# Mutations in a minibinder against indole-3-glycerol-phosphate synthase

## The starting complex

The starting design is a 76-residue minibinder that lies along a strand of bacterial indole-3-glycerol-phosphate synthase. All structures and binding effects described here are computed, not measured.

Target: MDVLDEIAAGVREDLAERQARTPLDALRERAAARPPTDVRSALRGDAGVRLIAEVKRSSPSAGRLAEVSDPAALAAAYKAGGAAAISVLTERRRFHGSLEDLAQVRGRVGVPVLRKDFVLTPYQVWEARAYGADLVLLLPRCRSPNWSNSSSRHGWRA

Starting design: MTIRLDLDSAILVTPDGRMYPFRVADAYIDDDGRIHIRFADGDTELVTNRDGNSVELRDADGNEVLPDDRYVLEIE

The two are predicted to dock like this:
């Protein structure tokens, strides 16, 4: 079993706990109350390549922890430095991220915010919207680098 | 004054909407408030442009380069 399969298993266990506590209808209500972000205008560029900067405390390969005590402040610094959008790791066990990090970043910045996690079910898409994400990362399988829902190695959805 | 950033990975988005994830070896904000990034897998460097949220990419010799399929970087 490779590292991505282990991460997905942990995500599935954590998801089961959250889904038991928060019904889908509650997420849909929270998502509907949030004003939409104009993602297309923010990421469309006639003249240039854009940067999405990532809020991340650790990774499975490095095990390294950068102390990110204030993810909203980090995201604000990325935006001020010229990032067109912010990606937030929300996977808890290996990346040490959270939905709370996503919500804090959303509350600080006006640029698009992406949830980066293993998105395995439609529930998690509604969950991402409810916590302030404008896009979700649909991670490819680790066994097939050309696996994708898009032309890139990673799938993205609004 | 230069501010170090705890940036480990990021994504380039081309005008046509293609996304190219990459790993960061080093990142900082310069005195003009622009992000500078050195890529983990090569000598490529990036600096953000103040006026458009776009970026400039340069190779080890300082020549401007553009992302393409040859620039796709592996991420975790």
């Amino acid at each position: 079993m490779d590292v991505l399969d282990e991460i997905a298993a942990g995500v599935r266990e954590d998801l089961a706990e959250r889904q038991a506590r928060t019904p889908l209808d509650a997420l849909r209500e929270r998502a509907a109350a949030r004003p939409p972000t104009d993602v297309r205008s923010a990421l469309r560029g006639d003249a240039g390549v854009r940067l999405i900067a990532e809020v991340k405390r650790s990774s499975p390969s490095a095990g390294r922890l950068a102390e990110v005590s204030d993810p909203a402040a980090l995201a604000a610094a990325y935006k001020a430095g010229g990032a067109a959008a912010i990606s937030v790791l929300t996977e808890r066990r290996r990346f040490h991220g959270s939905l709370e990090d996503l919500a804090q970043v959303r509350g600080r910045v006006g640029v698009p915010v992406l949830r980066k996690d293993f998105v395995l079910t439609p529930y998690q898409v509604w969950e991402a919207r409810a916590y302030g994400a404008d896009l979700v990362l649909l991670l490819p399988r680790c066994r097939s680098p050309n696996w994708s829902n898009s032309s890139s190695r990673h799938g993205w959805r609004a | 004054m230069t501010i170090r950033l705890d940036l480990d990975s990021a994504i380039l988005v081309t005008p046509d909407g293609r996304m190219y994830p990459f790993r960061v070896a080093d990142a900082y904000i310069d005195d003009d408030g622009r992000i500078h990034i050195r890529f983990a897998d090569g000598d490529t460097e990036l600096v953000t442009n103040r006026d458009g949220n776009s970026v400039e990419l340069r190779d080890a010799d300082g020549n401007e380069v553009l992302p393409d399929d040859r620039y796709v970087l592996e991420i975790e």

The binder's first strand pairs with the target's, with backbone hydrogen bonds from binder Ile11 and Val13 to target Ile52 and Arg50. Binder Leu7, Ile35, Ile37 and Leu46 cover a hydrophobic surface formed by target Leu51, Ala53 and Tyr78. Binder Asp8 and Glu74 form salt bridges with target Lys56 and Arg153.

Each candidate carries one mutation and is compared with the parent sequence, the best design up to that point.

## Around target Gly48 to Leu51

The modelled interface after Val55Ala is plausibly more stable. Like valine, alanine in the binder's sixth strand packs against target Val49 and shares a backbone hydrogen bond with it. Binder Asn53 gains a backbone hydrogen bond to target Arg50, and binder Thr48 now meets target Leu51 while binder Phe22 leaves it. The smaller side chain may let the surfaces settle together. Val55Ala enters the parent sequence.

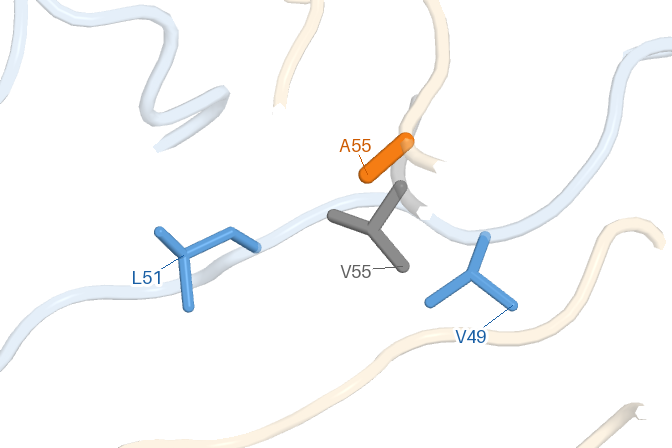
Val55Ala beside target Val49 and Leu51, with the old side chain gray, the new one orange and target residues blue. Throughout, dashed lines are the polar contacts of just the one model drawn; a bond that most other predictions lack is treated as absent in the text.

With Leu46Val, the binder is predicted to hold the target more loosely. Leucine in the fifth strand rests on target Leu51, whereas valine makes no lasting contact, probably because it is too short. New contacts elsewhere do not compensate, and Leu46 stays.

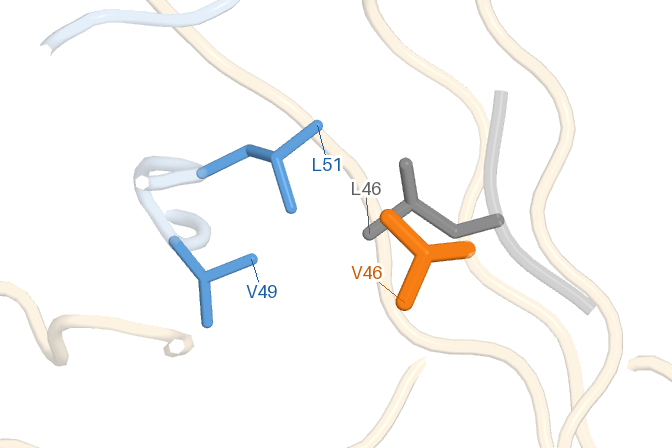
Leu46Val with target Val49 and Leu51.

Thr14Asp brings no appreciable change in predicted binding. Either residue in this first-strand position only grazes target Leu43 and Gly48, so the added charge has little to act on. Thr14 stays.

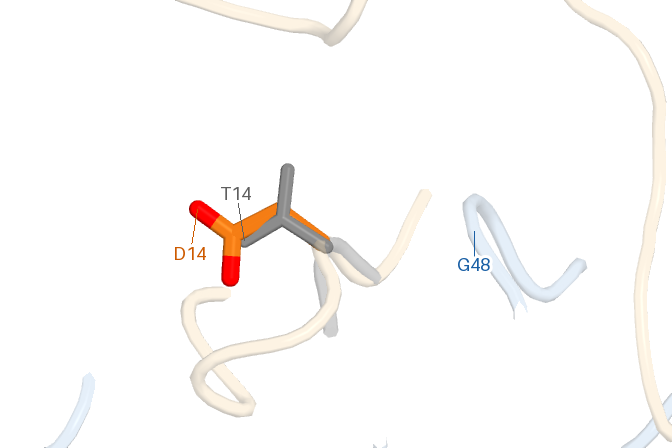
Thr14Asp near target Gly48.

## The binder's C-terminus

Under Glu76Gln, computed binding is essentially unaffected. The terminal glutamate forms a salt bridge with target Lys56 and hydrogen bonds with target Ser59 and Ser61. Neutral glutamine retains only a backbone hydrogen bond to Ser61, and it is not adopted.

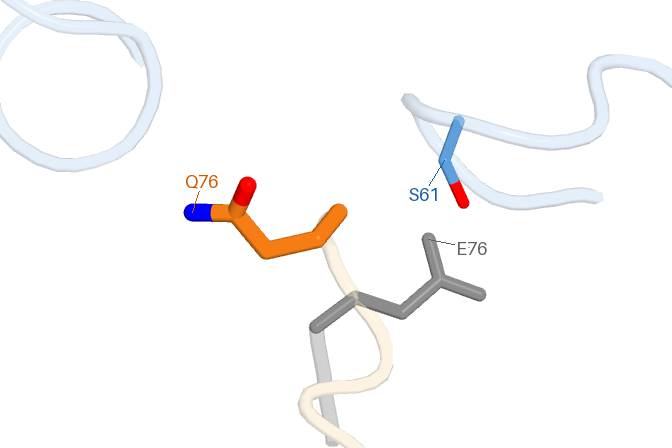
Glu76Gln near target Ser61, with the old binder laid onto the new pose.

Predicted binding after Glu76Asp is about the same. Aspartate keeps the charge but has no persistent target contact. The polar bonds of Glu76 therefore appear to contribute little, perhaps because water competes for them at a mobile chain end. The parent sequence is unchanged.

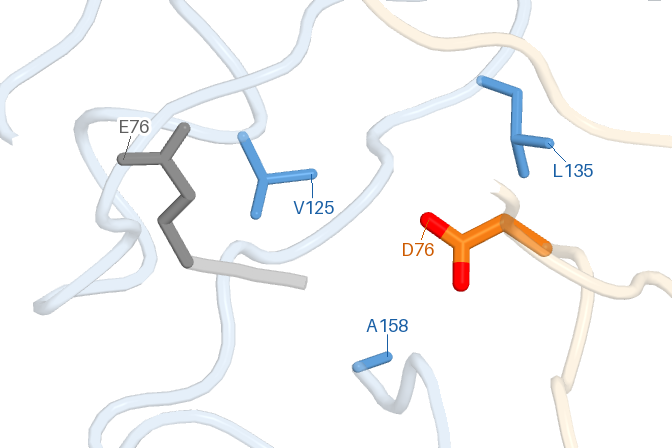
Glu76Asp with target Val125, Leu135 and Ala158, with the old binder laid onto the new pose.

## Target Tyr78, Gly81 and Leu65

The Ile35Val variant is predicted to bind far less favorably than the parent sequence. Isoleucine in the fourth strand lies against target Leu51, Tyr78 and Gly81 and shares a backbone hydrogen bond with Gly81. Removing one methylene may leave this hydrophobic site underfilled, but the variant has no reliable modelled placement, so its contacts are unknown. Ile35 stays.

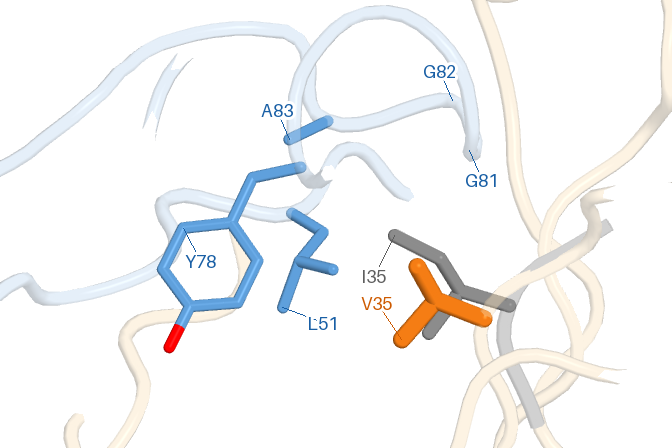
Ile35Val with target Leu51, Tyr78, Gly81, Gly82 and Ala83.

After Asp8Thr, the computed interface is plausibly more stable. This loop position gives up its salt bridge with target Lys56 but still touches target Leu65. The binder shifts: its Ser9 pairs with the backbone of target Glu54, and its Asp6 gains a backbone hydrogen bond to target Tyr78, although its Ile11 leaves target Trp156. The longer strand pairing, and a neutral side chain beside leucine, may outweigh the lost salt bridge. Asp8Thr joins Val55Ala in the parent sequence.

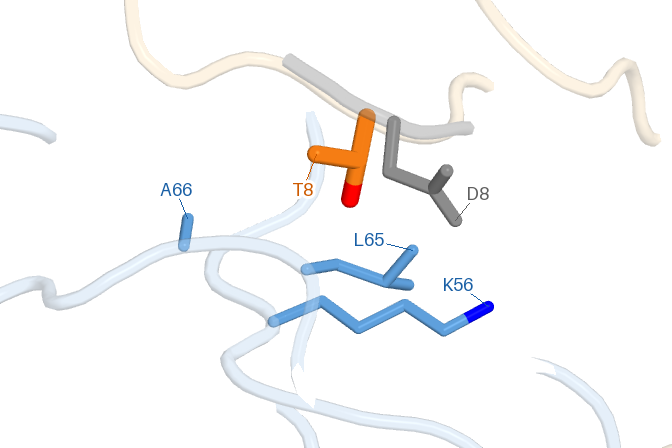
Asp8Thr with target Lys56, Leu65 and Ala66.

## The binder's C-terminal loops

With Leu66Phe, the binder is expected to bind much as the parent sequence does. The ring packs against target Gly48 and Val49, which leucine only brushes. The pose moves, however, and binder Leu12 loses target Leu51, so gains and losses may cancel. Leu66 stays.

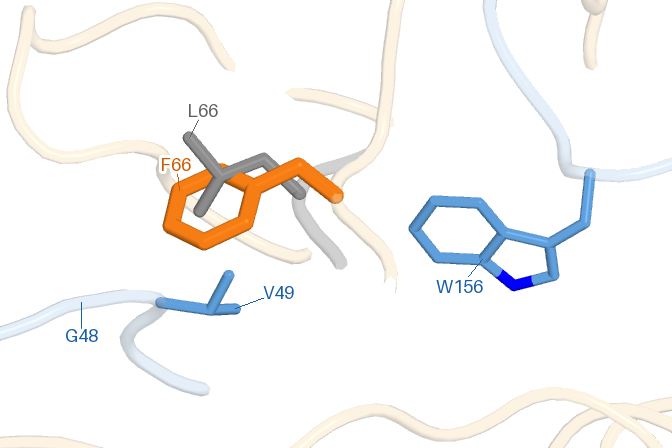
Leu66Phe with target Gly48, Val49 and Trp156.

Glu76Gln, now in the Thr8 background, again gives no real change in predicted binding. Glutamate's hydrogen bond to target Ser61 gives way to glancing contact with that loop, consistent with a terminus that matters little. Glu76 stays.

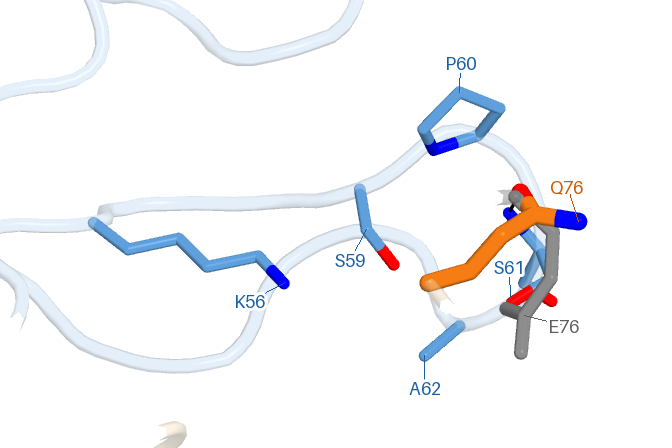
Glu76Gln with target Lys56, Ser59, Pro60, Ser61 and Ala62.

Under Val72Ile, modelled binding is largely unaffected. Valine leans on target Arg153, while the larger isoleucine has no stable partner. That contact seems dispensable, and the parent sequence stands.

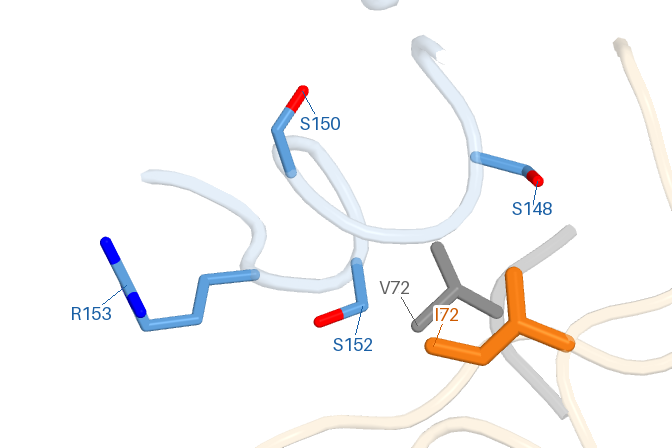
Val72Ile with target Ser148, Ser150, Ser152 and Arg153.

## Along the paired strands

Predicted binding after Ala10Phe is far weaker. Alanine in the first strand scarcely touches target Leu51, Ile52 and Glu54, whereas phenylalanine presses on target Leu51 and Ala53. The binder shifts, its Leu7 loses Ala53, and its Asp6 loses target Ala66 and Tyr78. The ring probably displaces the preceding loop. Ala10 stays.

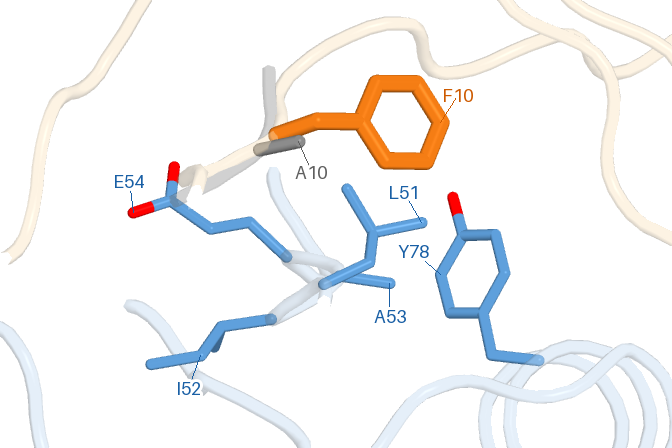
Ala10Phe with target Leu51, Ile52, Ala53, Glu54 and Tyr78.

In simulations of the complex, the Ala55Gln variant is predicted to bind less favorably than the parent sequence. Glutamine keeps the backbone bond to target Val49, packs against Val49 and Arg50, and hydrogen-bonds to the backbone of target Gly82. Yet the pose changes, separating binder Ile35 from target Leu51 and binder Thr48 from Gly82. The predictions favor alanine over both valine and glutamine, suggesting that space here is limited, and Ala55 stays.

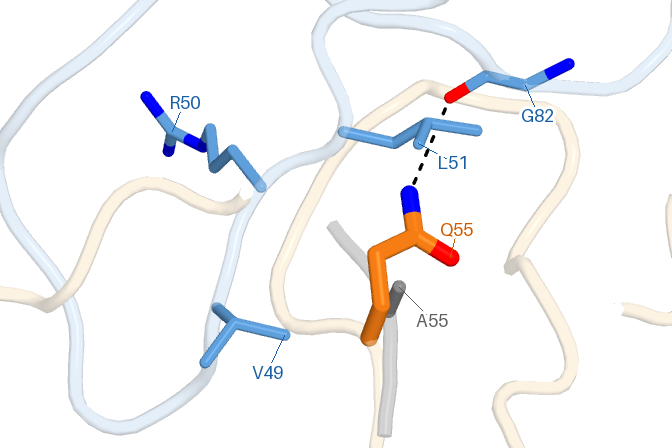
Ala55Gln with target Val49, Arg50, Leu51 and Gly82.

## Loops bordering the interface

The modelled interface after Ile75Pro is plausibly as stable as before. Isoleucine contacts target Leu4 and Pro140, while proline only skims target Ser61. Renewed packing of binder Thr48 and Ala55 on target Leu51 and Val49 may offset the loss. Ile75 stays.

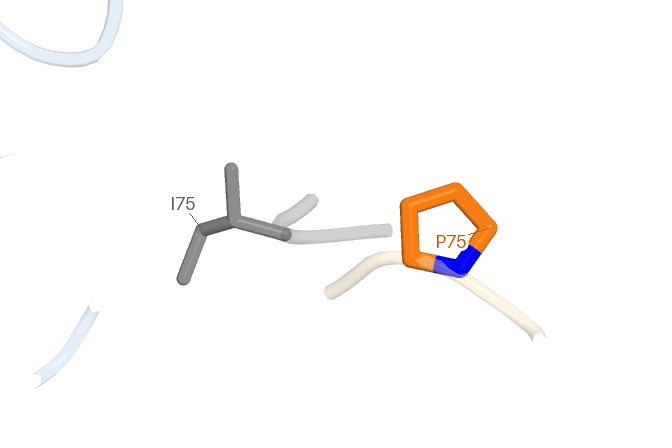
Ile75Pro, with the old binder laid onto the new pose and no target residue close enough to draw.

With Asp16Pro, the binder is predicted to bind more loosely. Aspartate makes a backbone hydrogen bond to target Arg44, which proline barely reaches. Binder Pro15 also loses target Ala47, and binder Ser9 loses its backbone pairing with target Glu54. Proline's rigid ring and lack of an amide hydrogen may disturb this loop. Asp16 stays.

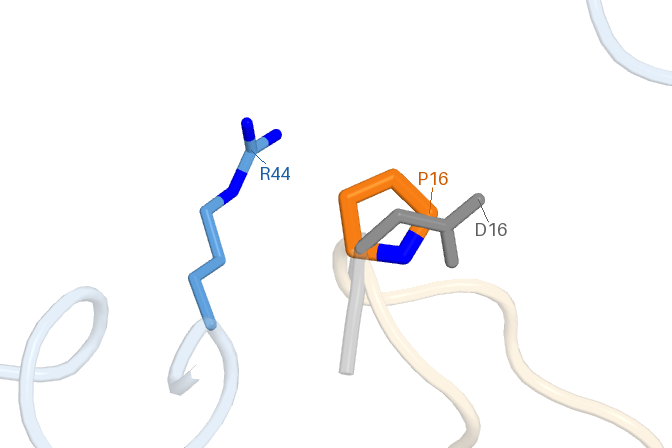
Asp16Pro near target Arg44.

Asn53Tyr gives a worse predicted binder. Asparagine's backbone hydrogen bond to target Arg50 disappears, and tyrosine makes only marginal contact with target Val49, Arg50, Gly82 and Ala84. The bulky ring apparently finds no packing to replace that bond. Asn53 stays.

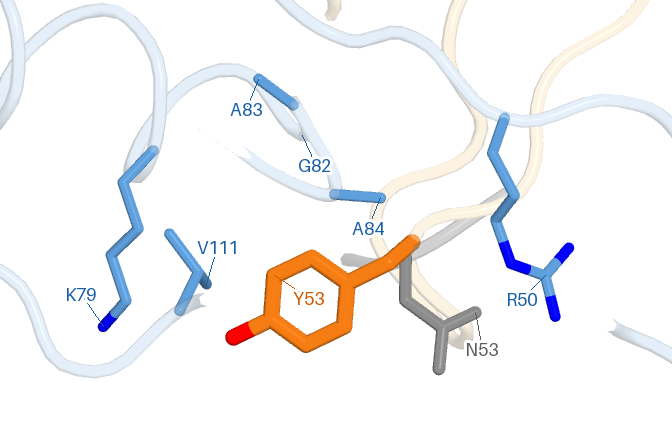
Asn53Tyr with target Arg50, Lys79, Gly82, Ala83, Ala84 and Val111.

Under Asp69Glu, computed binding is effectively unaltered. Neither acidic residue engages the target consistently from this loop, which likely explains the tolerance. Asp69 stays.

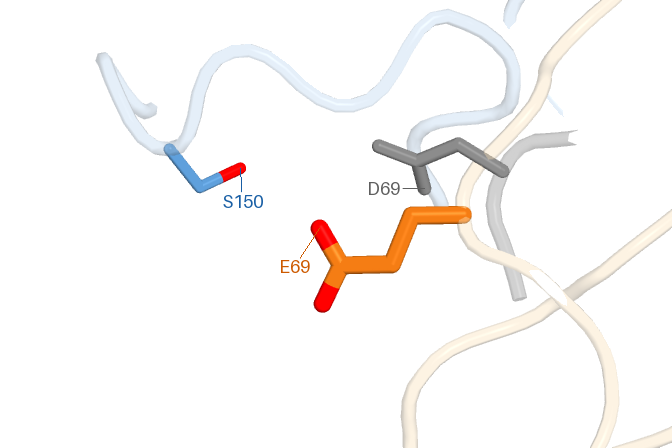
Asp69Glu near target Ser150.

## Target Glu54

Binding after Ser9Tyr is predicted to be weaker. Serine in the first strand hydrogen-bonds to target Glu54 and pairs with its backbone. Tyrosine loses both interactions and only grazes target Glu54, Lys56 and Lys116. Although it also has a hydroxyl, it is probably too large to preserve the pairing. Ser9 stays.

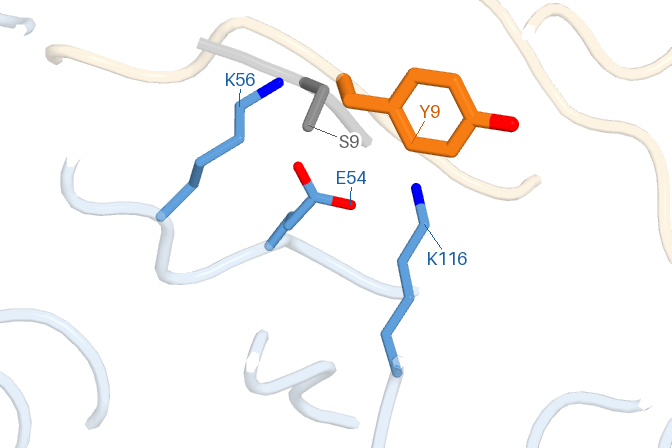
Ser9Tyr with target Glu54, Lys56 and Lys116.

## The final design

The best design carries Val55Ala and Asp8Thr. It has a confidently modelled interface and is predicted to bind far better than the starting design.

Final design: MTIRLDLTSAILVTPDGRMYPFRVADAYIDDDGRIHIRFADGDTELVTNRDGNSAELRDADGNEVLPDDRYVLEIE

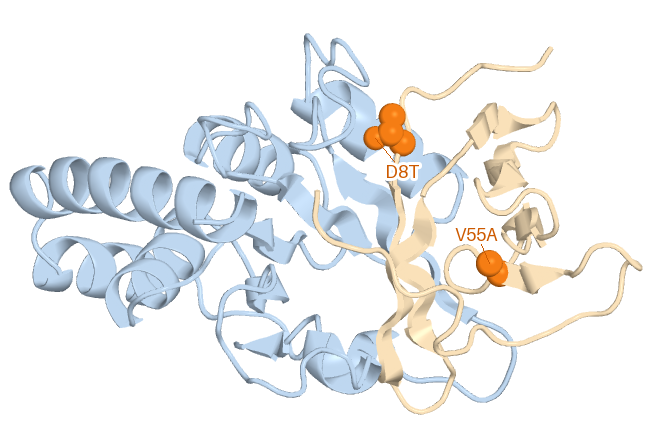
The final complex, with the target pale blue, the binder pale orange and the side chains that differ from the start as orange spheres.

## What the target wants from a binder

The predictions favor backbone pairing along target Val49 to Glu54, supplied by binder Ala55, Val13, Ile11 and Ser9. They favor small side chains at binder positions 9, 10 and 55, and neutral threonine over aspartate at position 8. Binder Asp16 and Asn53 support the edges with backbone hydrogen bonds to target Arg44 and Arg50.

The hydrophobic surface around target Leu51, Tyr78 and Gly81 appears to need aliphatic side chains with enough reach, above all binder Ile35, along with Leu46. Binder Leu7 and Ile37 also pack in this region but are untested.

The predictions argue against shortening binder residues 35 and 46 to valine, adding bulk at 9, 10, 53 or 55, and placing proline at 16. The mutations tried at 14, 66, 69, 72, 75 and 76 make little computed difference. Salt bridges to target Lys56 appear expendable, and a new contact offers little when it displaces the existing packing or strand pairing.